Researcher: The target is a Fic family protein from Pseudomonadota.

Target sequence: MHFEAPPSERLAVEMSRLLEWLEHTSPEGAHPLAAVTRAGIAHLWFESIHPFEDGNGRIGRAIAESALARAISTPTFSALSKSLLKHRRDYYAMLEAASSTLVIDDWLSWFADRALEAQYSADELVRFLIEKTRLMD

Starting minibinder: SFLKLLESTVQFLKGLAKFLDEDEWSQLEKLFKSYFIKRIGDEELVEKYMEKARRYYDDVKEREEREERRR

Co-folded model of the target and the binder:
């Protein structure tokens, strides 16, 4: 297992660089980024590092959701993960394309659409639950 | 400094707590703990900081369990 166990020093160094970047670009940092842009870049970067044998997809999606939640406080919904996986084929293609071409504009645009879709799905669920409660009185 | 980065790592991990299960948390915890022990050279100090993140995680999961029972 020449790339997995234990995590290489290279992988840990790359993760520390991602972490420093996240600190730098946070709302409190020196160069804050828009939350969706920051989340999309962080996700792509983590998946490019790919530090573990298993779980990279779920951890990478958690990183993106955490970055968004810091801006909009949505602690109870994993709507972004659902939106990304609803488009699983395109999701993997967009990640692959971004990694191979080193041009991330298409990824960020696509990711932003998925974040918007996730917001609509959460809003629809809230409206549905309100309507259901009223009808069941 | 590496101590500042360790502090930032604790906050980063705490921000992930509600999104990760135990296996996912443990993978990140192990990776960062190993890294900082090597870079700082003080295992006891690194363990002290990382325990803050672990206690926060456990707290979050207990709260989530209580909320599920109330439903």
């Amino acid at each position: 297992m020449h790339f997995e166990a234990p995590p290489s020093e290279r992988l840990a160094v790359e993760m520390s660089r991602l972490l420093e970047w996240l600190e730098h670009t946070s709302p409190e940092g020196a160069h804050p980024l828009a939350a969706v842009t920051r989340a999309g870049i962080a996700h792509l970067w983590f998946e490019s590092i790919h530090p573990f044998e298993d779980g990279n997809g779920r951890i990478g999606r958690a990183i993106a959701e955490s970055a968004l939640a810091r801006a909009i406080s949505t602690p109870t919904f994993s709507a972004l993960s659902k939106s990304l996986l609803k488009h699983r084929r395109d999701y993997y293609a967009m990640l692959e394309a971004a990694s191979s071409t080193l041009v991330i504009d298409d990824w960020l645009s696509w990711f932003a659409d998925r974040a918007l879709e996730a917001q609509y799905s959460a809003d629809e669920l809230v409206r549905f639950l309100i309507e259901k409660t009223r009808l069941m009185d | 400094s590496f101590l500042k980065l360790l502090e930032s790592t604790v906050q980063f991990l705490k921000g992930l707590a509600k999104f990760l299960d135990e296996d996912e948390w443990s993978q990140l915890e192990k990776l960062f703990k190993s890294y900082f022990i090597k870079r700082i050279g003080d295992e006891e100090l690194v363990e002290k900081y990382m325990e803050k993140a672990r206690r926060y995680y456990d707290d979050v999961k207990e709260r989530e369990e209580r909320e599920e029972r109330r439903r």

Every structure and binding outcome here comes from prediction, not from measurement.

The first round makes two substitutions in the binder's second helix, Q27Y and F32Y. What happens?

Modeller: Predicted affinity falls sharply. Binder Gln27 originally rests against target Phe52 and hydrogen bonds to the backbone of target Asp54, while binder Phe32 touches target Met15. With the tyrosines, the binder has no reliable placement. Losing the glutamine's hydrogen bond may contribute, but the two effects cannot be separated.

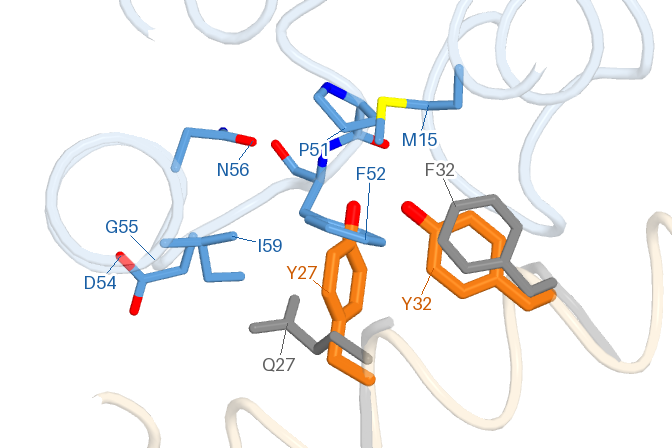
Q27Y and F32Y overlaid on the earlier pose, with old side chains in gray, new ones in orange, and target residues including Met15, Phe52 and Asp54 in blue. These views use one predicted model apiece and draw its polar contacts as dashes; the discussion ignores those that don't recur across predictions.

Researcher: What about L16I, in the first helix?

Modeller: Predicted affinity is lower, so the starting sequence remains the working design. Binder Leu16 sits against target Ala62 and Ile63. Isoleucine is similarly hydrophobic but branches closer to the backbone, which may spoil the fit, although its position is too uncertain to confirm that.

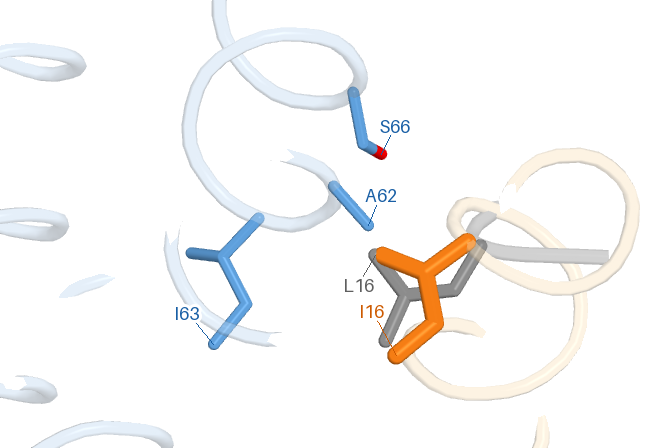
L16I beside target Ala62, Ile63 and Ser66.

Researcher: And Q27F on its own?

Modeller: It is predicted to be severely damaging, and no dependable bound arrangement emerges. A phenylalanine side chain cannot reproduce the glutamine's hydrogen bond to the target's Asp54 backbone. Offering a ring to target Phe52 apparently does not compensate.

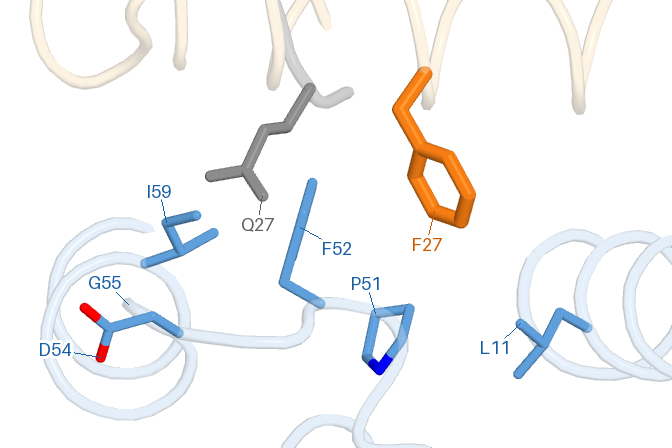
Q27F with target Pro51, Phe52 and Asp54.

Researcher: How does G15L in the first helix fare with D21E in the following loop?

Modeller: The predicted effect is strongly negative. Binder Gly15 hydrogen bonds through its backbone to target Ser66, whereas binder Asp21 only grazes target Arg58. The variant's contacts are unresolved, but a leucine could plausibly crowd the close approach that glycine allows.

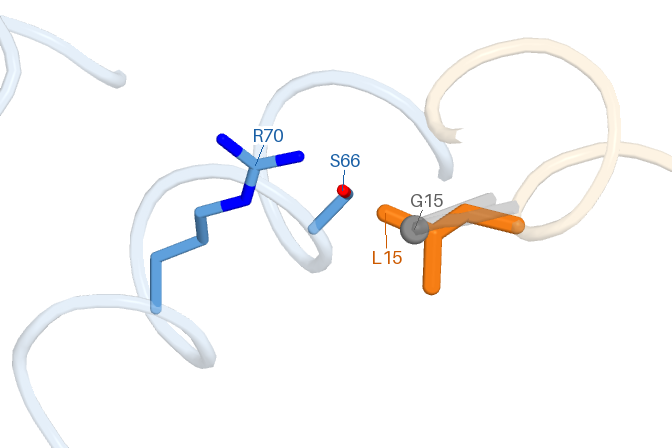
G15L near target Ser66 and Arg70.

Researcher: What do Q27N and F32N do together?

Modeller: They are predicted to destabilize the complex greatly, leaving no trustworthy pose. Asparagine keeps the amide of binder Gln27 but may be too short to reach the target's Asp54 backbone. At binder position 32, it puts a polar group where a ring meets the hydrophobic target Met15. Either could be responsible.

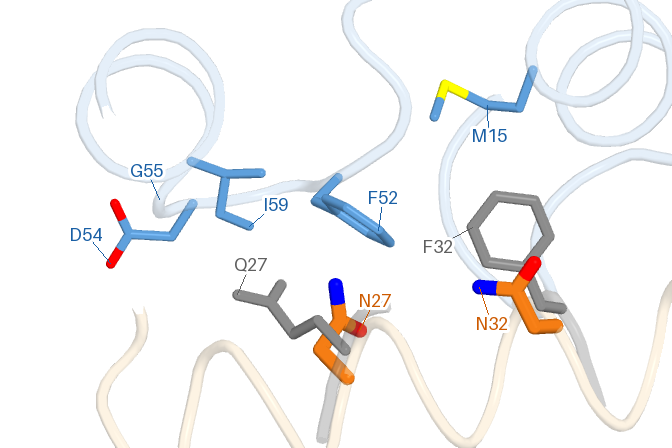
Q27N and F32N overlaid on the earlier pose, with target Met15, Phe52 and Asp54.

Researcher: This round pairs S8L with F19I, both in the first helix.

Modeller: Predicted affinity is far lower. Binder Ser8 only brushes target Leu19 and Glu23, while binder Phe19 lies across target Ala62, Glu65 and Ser66. Added bulk at the first site or the missing ring at the second could matter, but the variant cannot be placed well enough to tell.

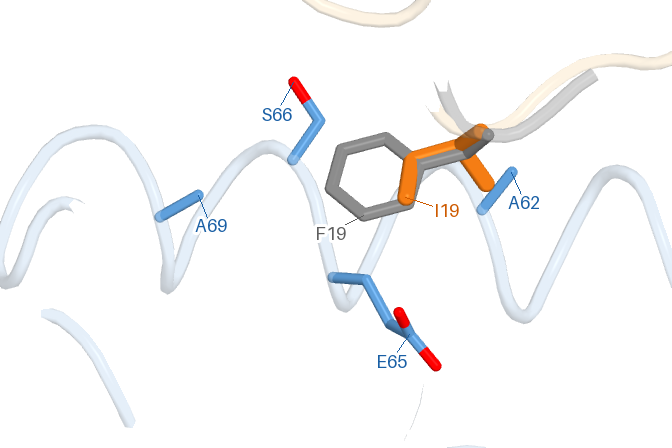
F19I overlaid on the earlier pose, beside target Ala62, Glu65 and Ser66.

Researcher: And G15H with F19N?

Modeller: Predicted affinity drops steeply, and the working design is unchanged. Histidine adds bulk where the binder's backbone approaches target Ser66, and asparagine removes the broad hydrophobic surface covering target Ala62 and its neighbours. Both explanations are inferences, since the bound geometry is uncertain.

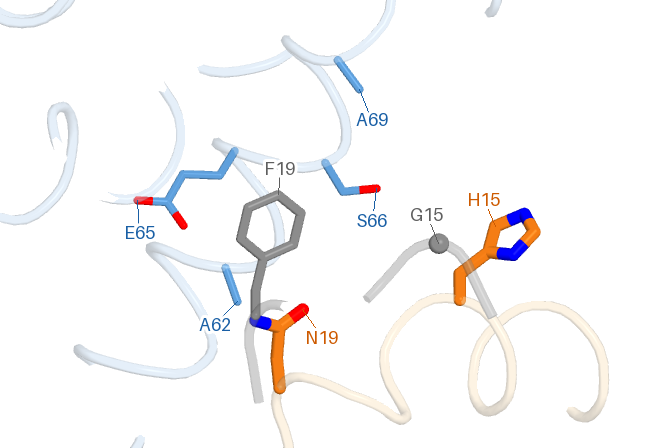
G15H and F19N with target Ala62, Glu65, Ser66 and Ala69.

Researcher: What comes of L31F and K38A, in the second helix?

Modeller: Predicted affinity rises, and both enter the working design. Binder Leu31 touches target Met15 and Phe52; phenylalanine keeps these and also reaches target Pro7, Leu11 and Ala12. Alanine gives up the salt bridge from binder Lys38 to target Glu9. Binder Phe32 also loses target Met15, and binder Tyr35 loses target Val13. Fuller coverage of the hydrophobic patch may outweigh those losses, though neither substitution is tested alone.

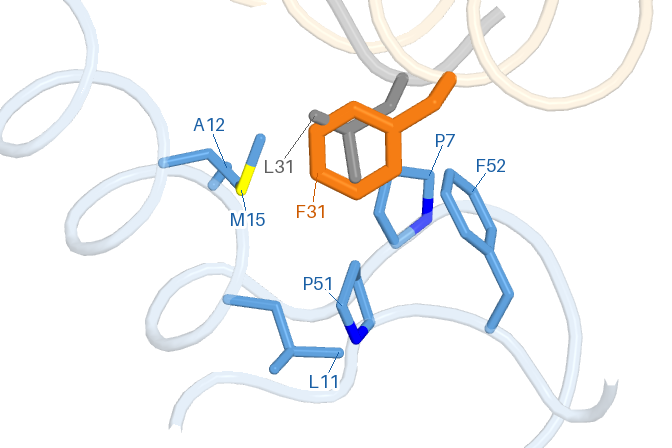
L31F among target Pro7, Leu11, Ala12, Met15 and Phe52.

Researcher: On that background, what about L16F and D21N?

Modeller: The pair is predicted to be highly damaging and is dropped. In the working design, binder Leu16 fits against target Ala62 and Ile63, and binder Asp21 now forms a salt bridge with target Arg58. The ring may be too large for its site, and asparagine removes the charge. No credible pose distinguishes these possibilities.

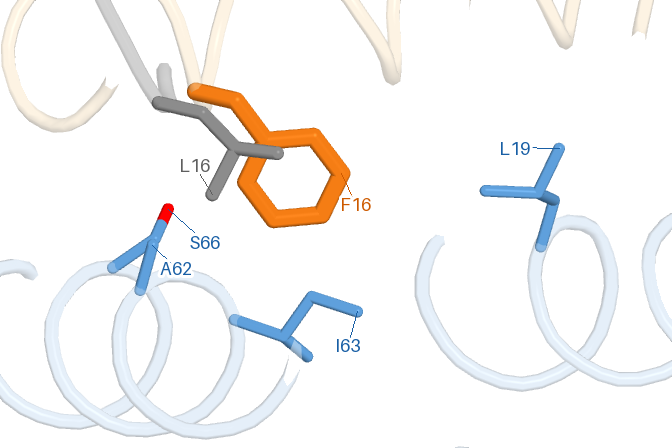
L16F near target Leu19, Ala62, Ile63 and Ser66.

Researcher: Next is F12L in the first helix with Y35M in the second.

Modeller: The predicted effect is positive, and both are carried forward. Binder Phe12 contacts target Leu19, Leu22 and Ile63, whereas its replacement only skims the leucines. Binder Met35 rests on target Ala12, as the tyrosine does. Elsewhere, binder Leu5 gains target Leu19, and binder Phe32 regains target Met15. The helices may settle better around slimmer side chains, but the substituted residues' own contacts do not explain the gain.

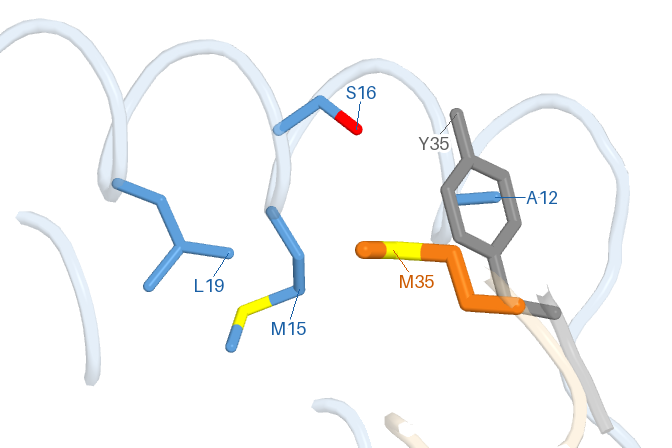
Y35M beside target Ala12, Met15, Ser16 and Leu19.

Researcher: What follows from L12V and L16E, a turn apart in the first helix?

Modeller: Predicted affinity falls a long way, and the working design keeps both leucines. Binder Leu12 makes only light contact with target Leu19 and Leu22, and valine has less reach still. Glutamate brings a charge to the spot where binder Leu16 meets the nonpolar target Ala62 and Ile63. Burying that charge is probably costly, but with paired substitutions and an uncertain placement, the cause stays open.

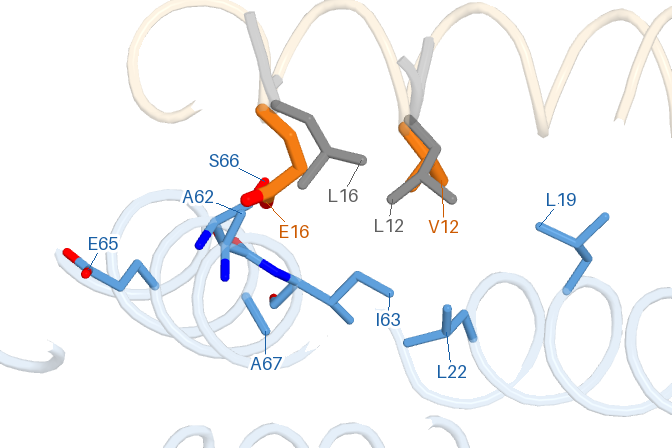
L12V and L16E overlaid on the earlier pose, with target Leu19, Leu22, Ala62 and Ile63.

Researcher: How does F19I do when combined with Q27E?

Modeller: Predicted affinity is lower, so neither is kept. Binder Ile19 retains the ring's partners and adds target Phe77. Binder Glu27 stays against target Phe52 but loses the hydrogen bond to target Asp54, plausibly because a carboxylate cannot donate one. The bond between binder Gly15 and target Ser66 also disappears, along with some packing. New contacts, from binder Phe31 to target Pro51 and binder Arg39 to target Ser16, seem insufficient to compensate.

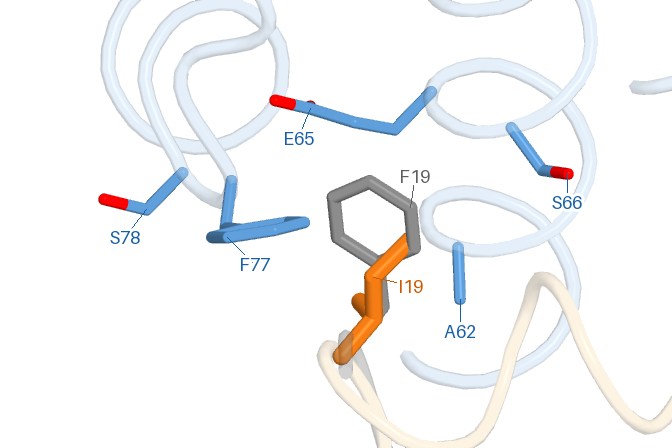
F19I with target Ala62, Glu65, Ser66 and Phe77.

Researcher: And E24D alone, in the second helix?

Modeller: It is predicted to be advantageous and joins the working design. Like the glutamate, binder Asp24 lies against target Arg58 and Ile59 and forms a salt bridge with the arginine. The differences appear elsewhere: binder Arg39 gains a hydrogen bond to target Ser16, binder Leu5 loses contact with that serine, and binder Asp21 no longer pairs with target Arg58. The shorter acid may hold the same charge pair with less flexibility, although the contacts alone give no clear reason for the gain.

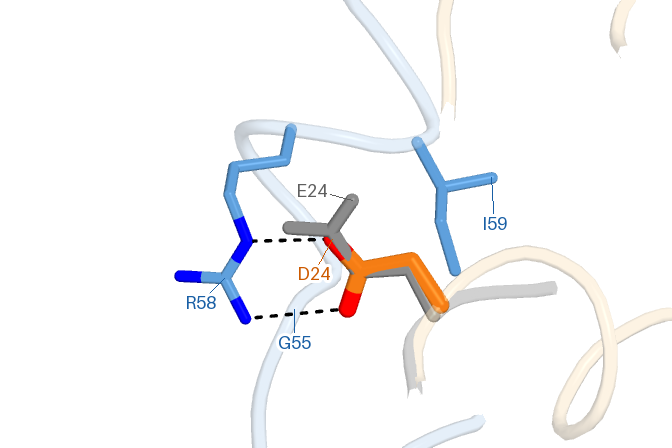
E24D beside target Gly55, Arg58 and Ile59.

Researcher: What do T9A and F19Y do in the first helix?

Modeller: Predicted affinity is essentially unchanged, and the working design stays as it is. Binder Ala9 touches target Leu19 as the threonine does, and binder Tyr19 covers the same target Ala62, Glu65 and Ser66 as the phenylalanine. Binder Leu5 and Leu12 gain some packing, binder Leu28 and Phe36 lose some, and the bond from binder Arg39 to target Ser16 goes. These shifts may roughly cancel.

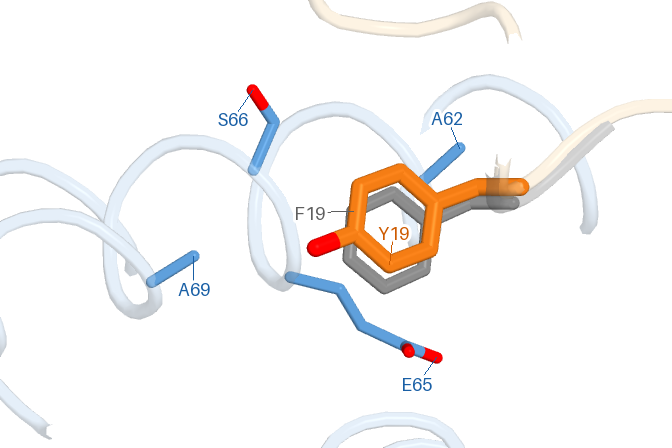
F19Y near target Ala62, Glu65, Ser66 and Ala69.

Researcher: How about L28K, in the second helix?

Modeller: It is predicted to destabilize the complex severely and is discarded. Binder Leu28 nestles against target Phe52 and Ile59, both hydrophobic. The lysine variant has no convincing bound position. Its charge would probably have to shed water here with nothing to pair with in return.

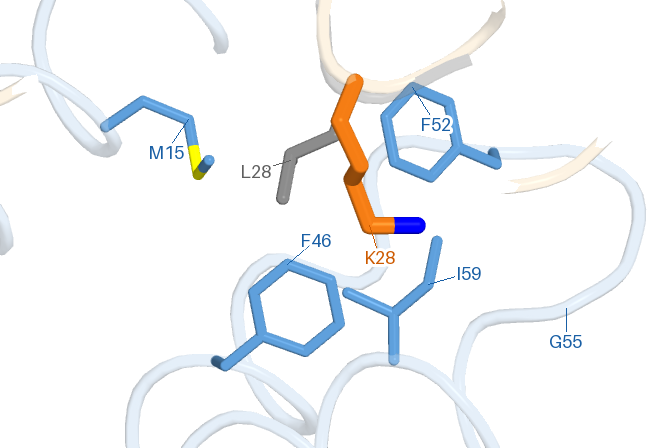
L28K overlaid on the earlier pose, among target Met15, Phe46, Phe52 and Ile59.

Researcher: And L28V with R39E, farther along the same helix?

Modeller: The pair is predicted to be tolerated but brings no gain, so it is not adopted. Binder Val28 still meets target Phe52 and Ile59, suggesting that hydrophobic character matters more here than exact size. Binder Glu39 lacks the arginine's hydrogen bond to target Ser16 and only grazes target Ala12, so that bond appears dispensable, at least in this combination.

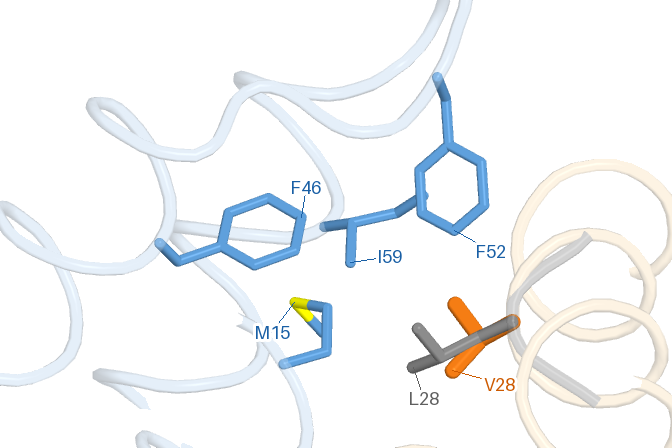
L28V with target Met15, Phe46, Phe52 and Ile59.

Researcher: Which design comes out best overall?

Modeller: The one carrying F12L, E24D, L31F, Y35M and K38A. Its predicted affinity is far higher than that of the starting design, and its interface is modelled with confidence.

Final minibinder: SFLKLLESTVQLLKGLAKFLDEDDWSQLEKFFKSMFIARIGDEELVEKYMEKARRYYDDVKEREEREERRR

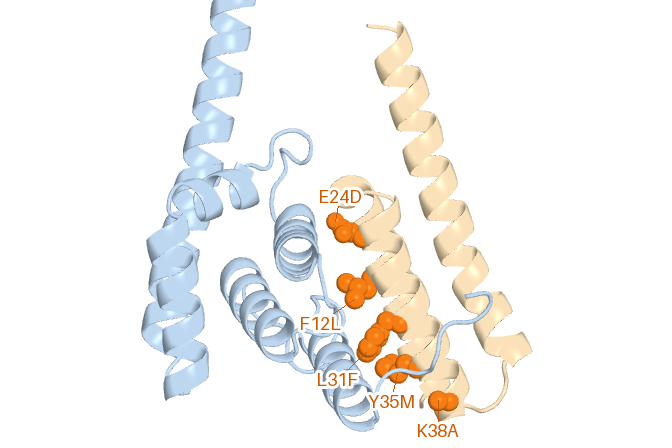
The whole final complex, with the target in pale blue, the binder in pale orange, and the side chains that differ from the start as orange spheres.

Researcher: So what does this target want from a binder?

Modeller: The predictions favor two helices presenting a well-fitted hydrophobic face, with a few precisely placed polar groups. On the binder's first helix, they favor leucine at position 16 against target Ala62 and Ile63, where even isoleucine lowers predicted affinity. Glycine seems to suit binder position 15, beside target Ser66, and an aromatic ring seems to suit position 19, although both readings rest on paired substitutions.

On the second helix, they favor aspartate at binder position 24 to pair with target Arg58, glutamine at 27 to reach the target's Asp54 backbone, and an aliphatic side chain at 28 against target Phe52 and Ile59. Binder Phe31 covers target Pro7, Leu11, Met15 and Phe52, and binder Phe32 and Phe36 extend the hydrophobic face to target Leu19. The evidence supports binder Phe31 together with Ala38, and Leu12 together with Met35, without singling out either member of each pair.

The predictions argue against charges at binder positions 16 and 28, bulk at 15, polar groups at 32, and replacing Gln27 with a ring, an acid or a shorter amide.